A binder to this site on urease subunit gamma had to cover nonpolar side chains on a group of helices while also satisfying the polar groups of the neighbouring loops and a strand edge. Burying hydrocarbon is generally favourable, but a polar group that loses its water needs a new partner.

The target sequence was: MKLTPVEQEKLLIFAAGELAKQRKARGVLLNYPEAAAYITCFIMEGARDGKGVAELMEAGRHVLTEKDVMEGVPEMLDSIQVEATFPDGVKLVTVHQPISAEVKS

The starting binder, a nanobody, was: EVQLVESGGGLVKPGGSLRLSCAASGFTFILYTMAWFRQAPGKEREFVSAIMLTGTTSYARSVKGRFTISRDNAKNSLYLQMNSLRAEDTAVYYCAALSIFSRGTNLPNAEYWGQGTLVTVSS

Co-folded model of the target and the binder:
């Protein structure tokens, strides 16, 4: 099987995102690259599922909380910008402050 | 041997622009999230911006809208375009490689660091 460079990059980010999901499920606090991969994959898969840019920008703010990540990670993710393929073309999704505060203890 | 070599620092007036470069060697560049950090005199090293292999970017609040990070995977190079520079941007700027598969023991989670390049913003 021959993959283009873009296909190789997408496979690598998918693997990183799945590792981040597994680590989060085990209660491991995510570092910056893991949290970024987690959010990136959420956006990319949502676009493939047919969700729109506006929906993903809002939904992306609710996939991780401060309790899911290591100290300092929220400050490294004031905004994150992901290029994703939608049914009608490639579009840029920007999520502002994707690491939300948890309102419960 | 892993090397990250920054260049492009210098003295610039407020409102000016600089472009920093980081040449990387000795590791598989596409497996790393590349980042810029900076350290002003008497302060802790702080995050500036990062870019993943897929082009996903993030910025610290203090530089969003003024700085642009980019990478050239074919040249193993990382760049930071700095516009609208302010006195508070004066710092040593460091190139860093953050493994996508890092163990995540400390933040920042950089596996490799460059030596830094000095940016001075002064009239």
């Amino acid at each position: 099987m021959k993959l283009t460079p873009v296909e190789q990059e997408k496979l690598l980010i998918f693997a990183a995102g799945e590792l981040a999901k597994q680590r989060k499920a085990r209660g491991v606090l995510l570092n910056y690259p893991e949290a970024a991969a987690y959010i990136t994959c959420f956006i990319m898969e949502g676009a493939r599922d047919g969700k729109g840019v506006a929906e993903l920008m809002e939904a992306g703010r609710h996939v991780l909380t401060e309790k899911d990540v290591m100290e300092g990670v929220p400050e490294m993710l004031d905004s994150i910008q992901v290029e994703a393929t939608f049914p009608d073309g490639v579009k840029l999704v920007t999520v502002h402050q994707p690491i939300s505060a948890e309102v419960k203890s | 041997e892993v090397q990250l070599v920054e260049s492009g620092g210098g003295l610039v007036k407020p409102g000016g622009s600089l472009r920093l470069s980081c040449a990387a060697s000795g590791f598989t560049f596409i497996l790393y999230t590349m980042a810029w950090f900076r350290q002003a005199p008497g302060k802790e090293r702080e995050f500036v911006s990062a870019i993943m292999l897929t082009g996903t970017t993030s910025y610290a609040r203090s530089v969003k809208g003024r700085f642009t990070i980019s990478r050239d995977n074919a040249k193993n190079s990382l760049y930071l375009q700095m516009n609208s520079l302010r006195a508070e941007d004066t710092a040593v700027y460091y190139c860093a490689a953050l493994s996508i598969f890092s163990r995540g023991t400390n933040l920042p989670n950089a596996e490799y660091w460059g030596q830094g390049t000095l940016v001075t913003v002064s009239s």

All structures and effects on binding described here were computed, and none was measured. Numbering runs sequentially along each chain rather than by an antibody scheme. Each variant was made by mutating the reference, the best binder up to that point, and was compared with it.

Gly104→Phe and Leu107→Tyr, made together in the binding loop CDR3, were expected to hurt. Gly104 had only grazed the target's Asn31 and Met70, while Leu107 had rested on its Gly72 and Val73. The variant could not be placed reliably. The aromatic rings may have been too bulky beside these target loops, though neither was tested alone.

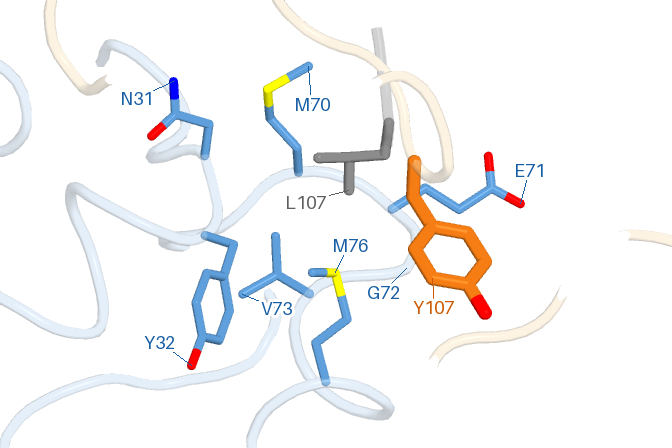
Leu107→Tyr near target Gly72, Val73 and Met76, with the old side chain gray, the new one orange and target residues blue. Each close-up shows one of several predicted models, with close polar atoms joined by dashes; the text counts only contacts that most of the models share.

A variant combining Ser58→Ile, Ile100→Thr and Ser102→Tyr was expected to be a much weaker binder. In the reference, Ser58 of CDR2 hydrogen-bonded to target Tyr32 and the Met76 backbone, Ile100 lay against target Ala16, and Ser102 bonded to target Arg23 and Asn31. No dependable pose emerged. Removing a bonded hydroxyl and making a nonpolar contact more polar were both plausible costs.

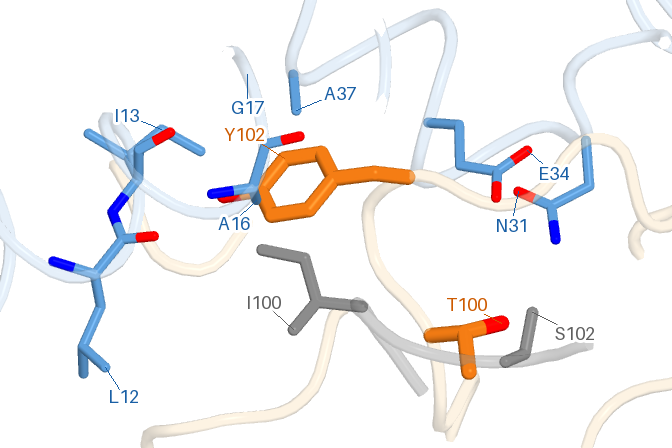
Ser102→Tyr and Ile100→Thr, laid onto the reference pose, near target Leu12, Ala16 and Asn31.

On its own, Thr56→His was predicted to destabilize the complex greatly. This CDR2 threonine had leaned on Ile80 in the target's strand. The variant's position was uncertain, so it could only be inferred that an imidazole ring was too large for the space.

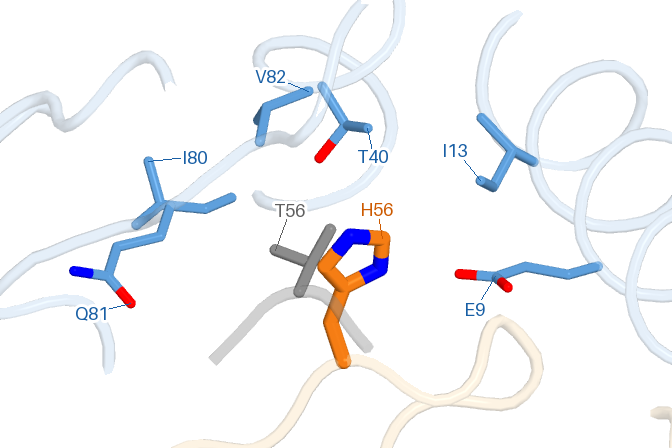
Thr56→His beside target Thr40, Ile80 and Val82.

Ala50→Glu was expected to hurt badly. The alanine's methyl group had sat against target Tyr32, and the variant had no trustworthy pose. Glutamate probably brought both excess length and a charge that was costly to remove from water.

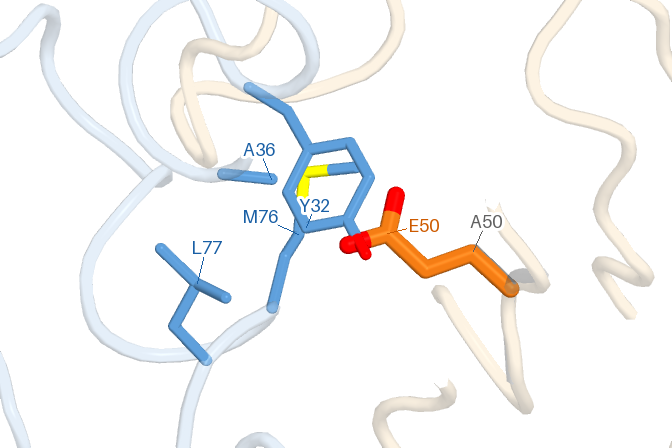
Ala50→Glu, superposed on the reference pose, among target Tyr32, Met76 and Leu77.

With Ser58→Pro alone, the nanobody was expected to be a far weaker binder. Its placement was unresolved, but proline has no hydroxyl to replace the serine's bonds to target Tyr32 and Met76. Its ring also restricts the backbone, so distortion of CDR2 may have added to the loss.

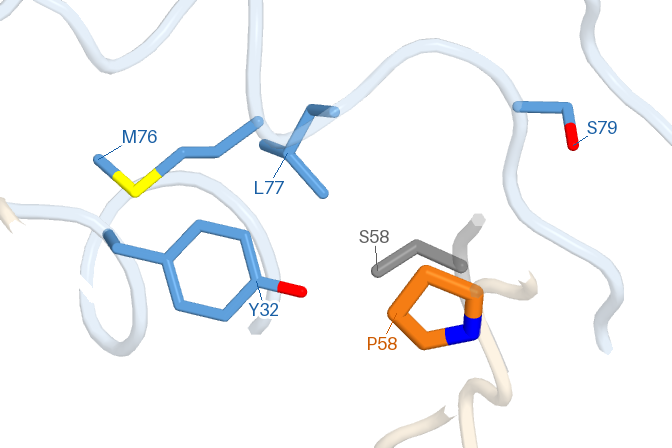
Ser58→Pro near target Tyr32, Met76 and Leu77.

Met52→Val, Thr56→Ser and Ser58→Leu were together predicted to destabilize the complex severely. Met52 had reached target Ile13, Ala36 and Ala37, and Thr56 had covered target Ile80. Shorter residues may have left gaps there, while leucine could not make the hydrogen bonds of Ser58. Without a reliable pose or separate tests, these effects could not be untangled.

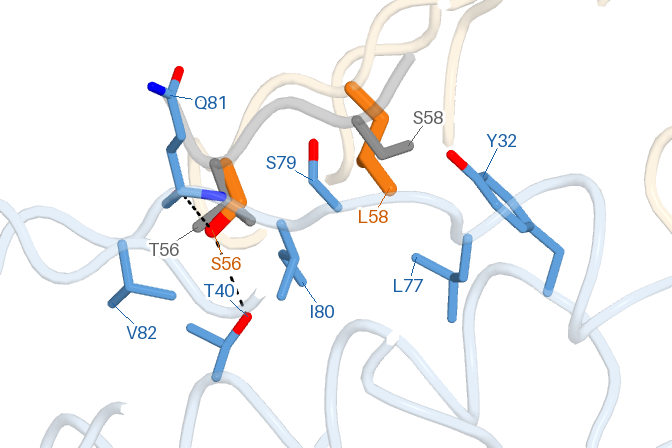
Ser58→Leu and Thr56→Ser facing target Tyr32, Thr40 and Ile80.

The variant carrying Leu53→Asn, Thr54→Val and Ile100→Leu was expected to be a much stronger binder, and it replaced the starting design as the reference. Leu53 had lain against target Glu9 and Leu12, whereas Asn53 hydrogen-bonded to the Glu9 backbone. Val54 kept the threonine's contacts with target Glu9 and Ile13 and added Met44. Leu100 still touched target Ala16 but also spread onto Leu12 and Ile13. Elsewhere, binder Leu107 met target Tyr32, and binder Pro108 met target Met76.

Valine resembles threonine with a methyl in place of the hydroxyl, and leucine is an isomer of isoleucine. Such modest changes plausibly improved the fit to the nonpolar helical surface, although the credit belonged to the three mutations as a set.

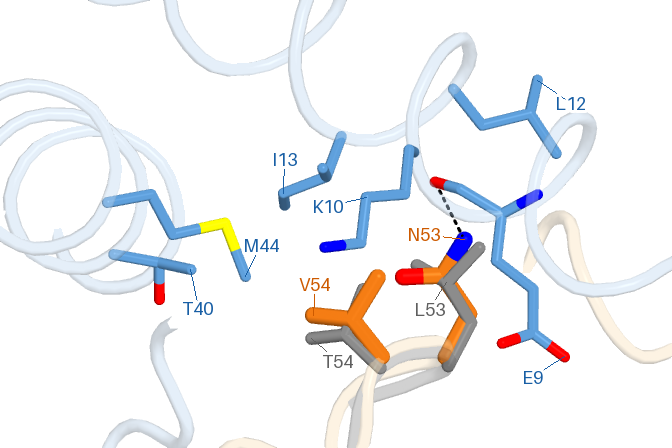
Thr54→Val and Leu53→Asn beside target Glu9, Ile13 and Met44.

Pairing Val54→Gln with Gly104→Leu was expected to hurt a great deal. The variant could not be positioned with confidence. Glutamine put a polar amide where valine had met target Ile13 and Met44, and leucine added bulk where glycine had skimmed target Asn31 and Met70. Either could have been responsible.

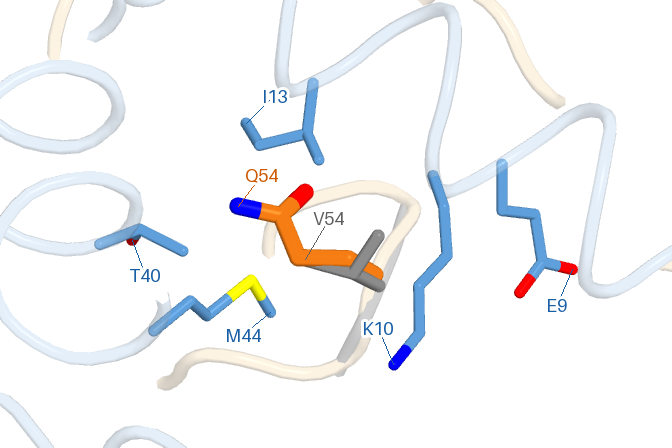
Val54→Gln, laid onto the reference pose, near target Glu9, Ile13 and Met44.

Ser99→Asp in CDR3 was predicted to stabilize the complex and was carried forward. Both residues only brushed target Pro33, so direct contacts did not explain the gain. Binder Ile30 picked up target Gln8 and the backbone of binder Phe101 bonded to target Arg23, while Leu100 lost target Ile13. An indirect effect on the loop's shape was one possibility.

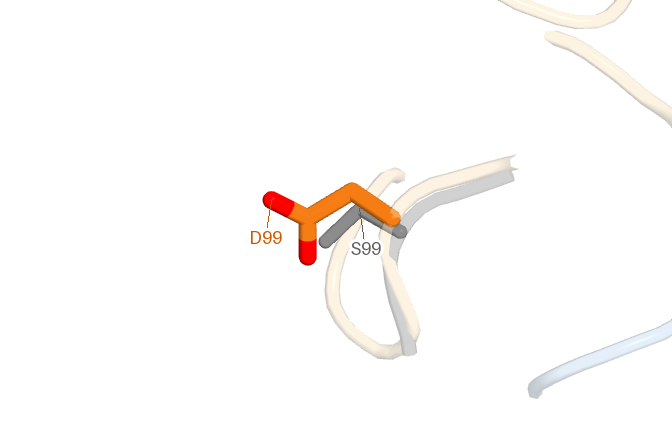
Ser99→Asp, with no target residue close enough to be drawn.

Ser102→Gln with Asn106→Glu gave what was expected to be a much weaker binder. Position 102 kept its bond to target Asn31, which came from the binder's backbone and so needed no particular side chain. Asn106, however, had nestled against target Asn31 and Met70 and bonded to the Tyr32 backbone, whereas Glu106 scarcely reached Met70. Binder Thr105 also lost its bond to target Asn31, and Leu107 slid from target Tyr32 to Gly72 and Val73. This made position 106 the likelier cause: glutamate is longer than asparagine, and its carboxylate cannot donate a hydrogen bond.

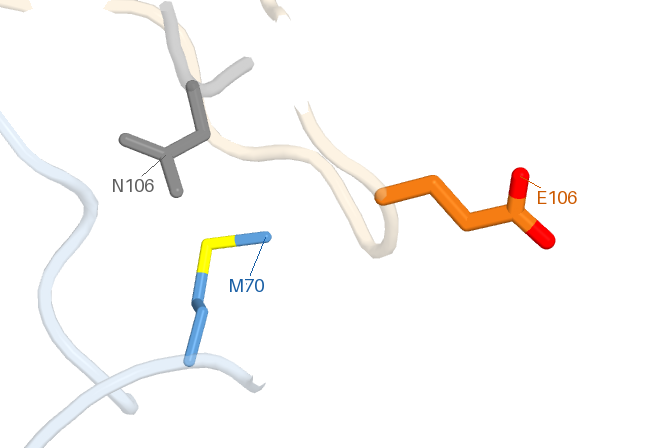
Asn106→Glu near target Met70, with the reference binder laid onto the new pose.

Thr56→Val, Thr57→Gln and Phe101→Tyr were jointly predicted to destabilize the complex greatly. Val56 still covered target Ile80 but lacked the hydrogen bond that Thr56 had by then formed with target Thr40. Gln57 lost the threonine's bonds to target Gln81, including a backbone-to-backbone pairing. Phe101 had spanned target Leu12, Ala15, Ala16 and Leu19, of which Tyr101 kept only Leu19. Binder Asn53 and Val54 lost contacts too, suggesting a wider shift. Threonine-to-valine, part of a favourable set at position 54, here removed a hydroxyl that had a partner on the target.

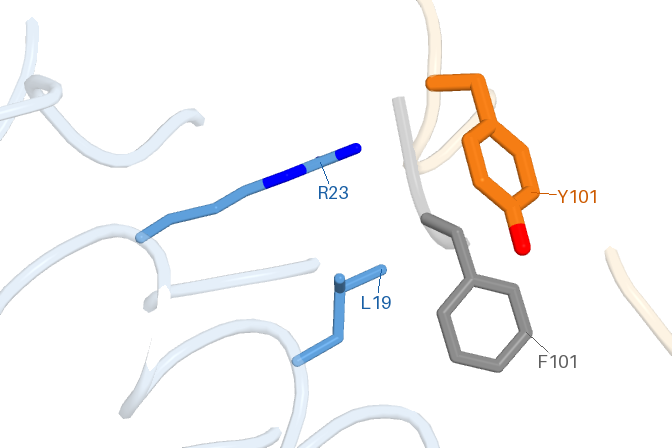
Phe101→Tyr near target Leu19 and Arg23, with the reference binder laid onto the new pose.

The single mutation Asn53→Gln was expected to hurt. Glutamine still touched target Glu9 but no longer bonded to its backbone. Since the two side chains carry the same amide, the extra methylene probably pushed that group out of position.

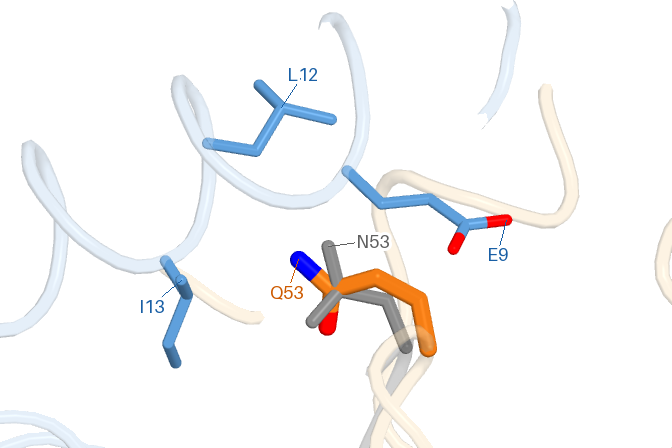
Asn53→Gln beside target Glu9, Leu12 and Ile13.

Ile30→Met and Thr33→Leu in CDR1, combined with Ala50→Leu, were expected to make a weaker binder. Met30 added target Glu9 to the existing contacts with Gln8 and Leu12. But Leu33 traded target Tyr32 for Pro33, Leu50 hardly met the tyrosine that alanine had touched, and binder Ser58 lost its bond to it, gaining one to the target's Ser79 backbone. Although binder Leu98 now reached that ring, the larger residues seemed to have disturbed the fit around it.

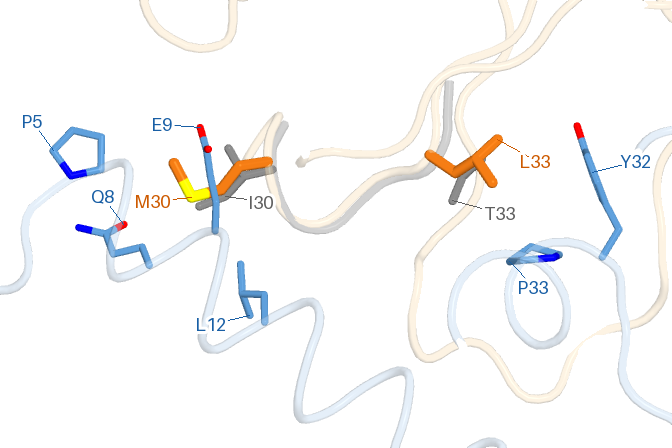
Ile30→Met and Thr33→Leu with target Gln8, Leu12, Tyr32 and Pro33.

Thr33→Val and Leu98→Gln were expected to help, and both entered the reference. Val33 held on to target Tyr32 and added Pro33, while Gln98 lay against Pro33 as leucine had. Binder Ile30 gained target Glu9, although Phe101 lost its bond to target Arg23 and Ser58 kept only its hydrogen bond at target Tyr32. Valine may have supplied nonpolar surface without leucine's bulk, but its effect was not isolated.

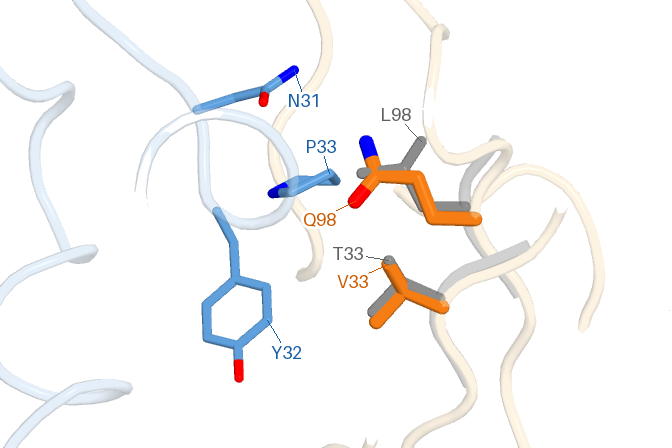
Thr33→Val and Leu98→Gln around target Asn31, Tyr32 and Pro33.

The combination of Asn53→Leu, Ser58→Thr and Arg103→Ala was predicted to destabilize the complex. Leu53 touched target Glu9, Leu12 and Ile13 but gave up the backbone bond. Thr58 preserved the serine's hydrogen bonds and touched more of the target, and position 103 stayed at the margin. The loss of Asn53 was the likeliest cause, in line with the glutamine result. Broader contact did not guarantee a better prediction.

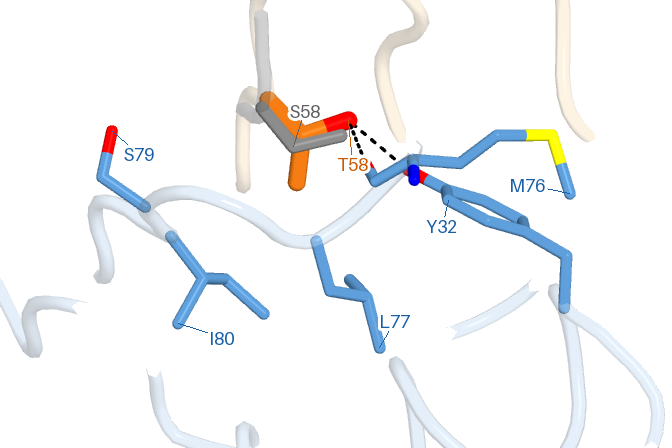
Ser58→Thr among target Tyr32, Met76, Leu77 and Ile80.

Leu31→Glu, Arg103→Glu and Gly104→Ala were expected to leave binding about the same, and they were not kept. Glu31 largely withdrew from target Leu12, which leucine had touched, while positions 103 and 104 made only glancing contact before and after. These sites appeared tolerant, perhaps because charges at the rim can stay hydrated, though opposing effects could have cancelled.

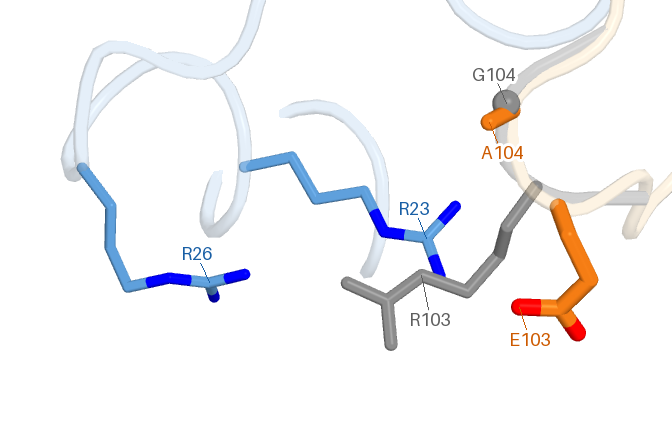
Arg103→Glu and Gly104→Ala near target Arg23 and Arg26.

Arg103→Asn was predicted to make little difference, and the reference stood. Asparagine formed a hydrogen bond with target Arg23, which arginine had only skirted. An exposed bond of this kind may gain little, because it replaces bonds that both partners already make with water.

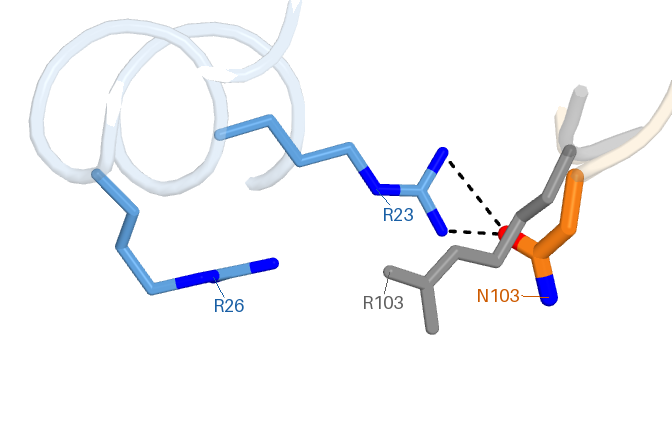
Arg103→Asn beside target Arg23 and Arg26.

Thr57→Val together with Ser58→Val was expected to hurt severely. Val57 maintained the backbone pairing with target Gln81. Val58 lay against target Leu77 and Ile80 but lost the serine's bonds to Tyr32 and the Met76 backbone, and binder Ile30 came away from target Gln8 and Glu9. The missing hydroxyl at position 58 was the probable cause, since every variant without it fared much worse than its reference.

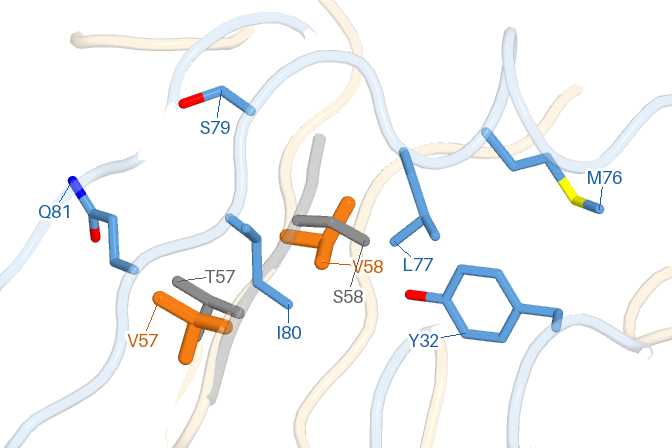
Ser58→Val and Thr57→Val near target Tyr32, Met76, Ile80 and Gln81.

The best design overall carried Thr33→Val, Leu53→Asn, Thr54→Val, Leu98→Gln, Ser99→Asp and Ile100→Leu. It had a confidently modelled interface and was expected to be a much stronger binder than the starting nanobody.

Its sequence was: EVQLVESGGGLVKPGGSLRLSCAASGFTFILYVMAWFRQAPGKEREFVSAIMNVGTTSYARSVKGRFTISRDNAKNSLYLQMNSLRAEDTAVYYCAAQDLFSRGTNLPNAEYWGQGTLVTVSS

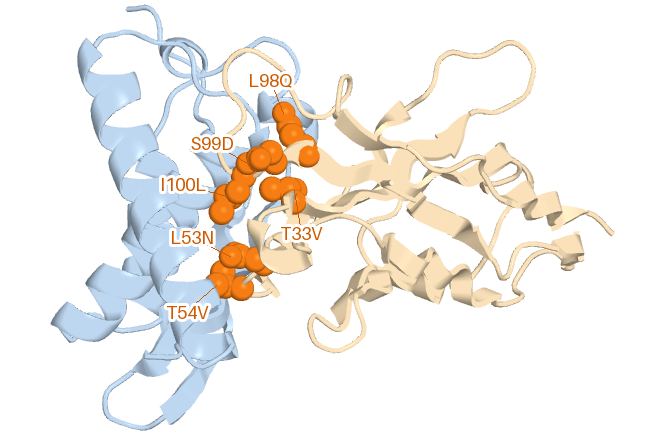
The whole final complex, with the target pale blue, the binder pale orange and the side chains that differ from the start as orange spheres.

On the target's helices, the predictions favoured closely fitting nonpolar side chains: binder Val54 against target Ile13 and Met44, Leu100 and Phe101 over target Leu12 and Ala16, and Met52 on target Ala36 and Ala37. Around target Tyr32 they favoured compact binder residues, Val33 and Ala50. Most of these preferences rested on mutations made in groups.

Polar binder residues were favoured where they precisely reached a partner: Asn53 to the target's Glu9 backbone, Thr56 to its Thr40, Ser58 to its Tyr32 side chain and Met76 backbone, and Asn106 to its Tyr32 and Glu71 backbones. The best design also kept the backbone pairing of binder Thr57 with target Gln81, and Asp99 was preferred despite having almost no direct contact.

The predictions argued against removing the binder's hydroxyl at 58, lengthening its asparagines at 53 or 106, adding bulk or charge at 50, or placing large residues at 56 or 104. Position 103, on the rim, seemed free to vary but offered no expected gain.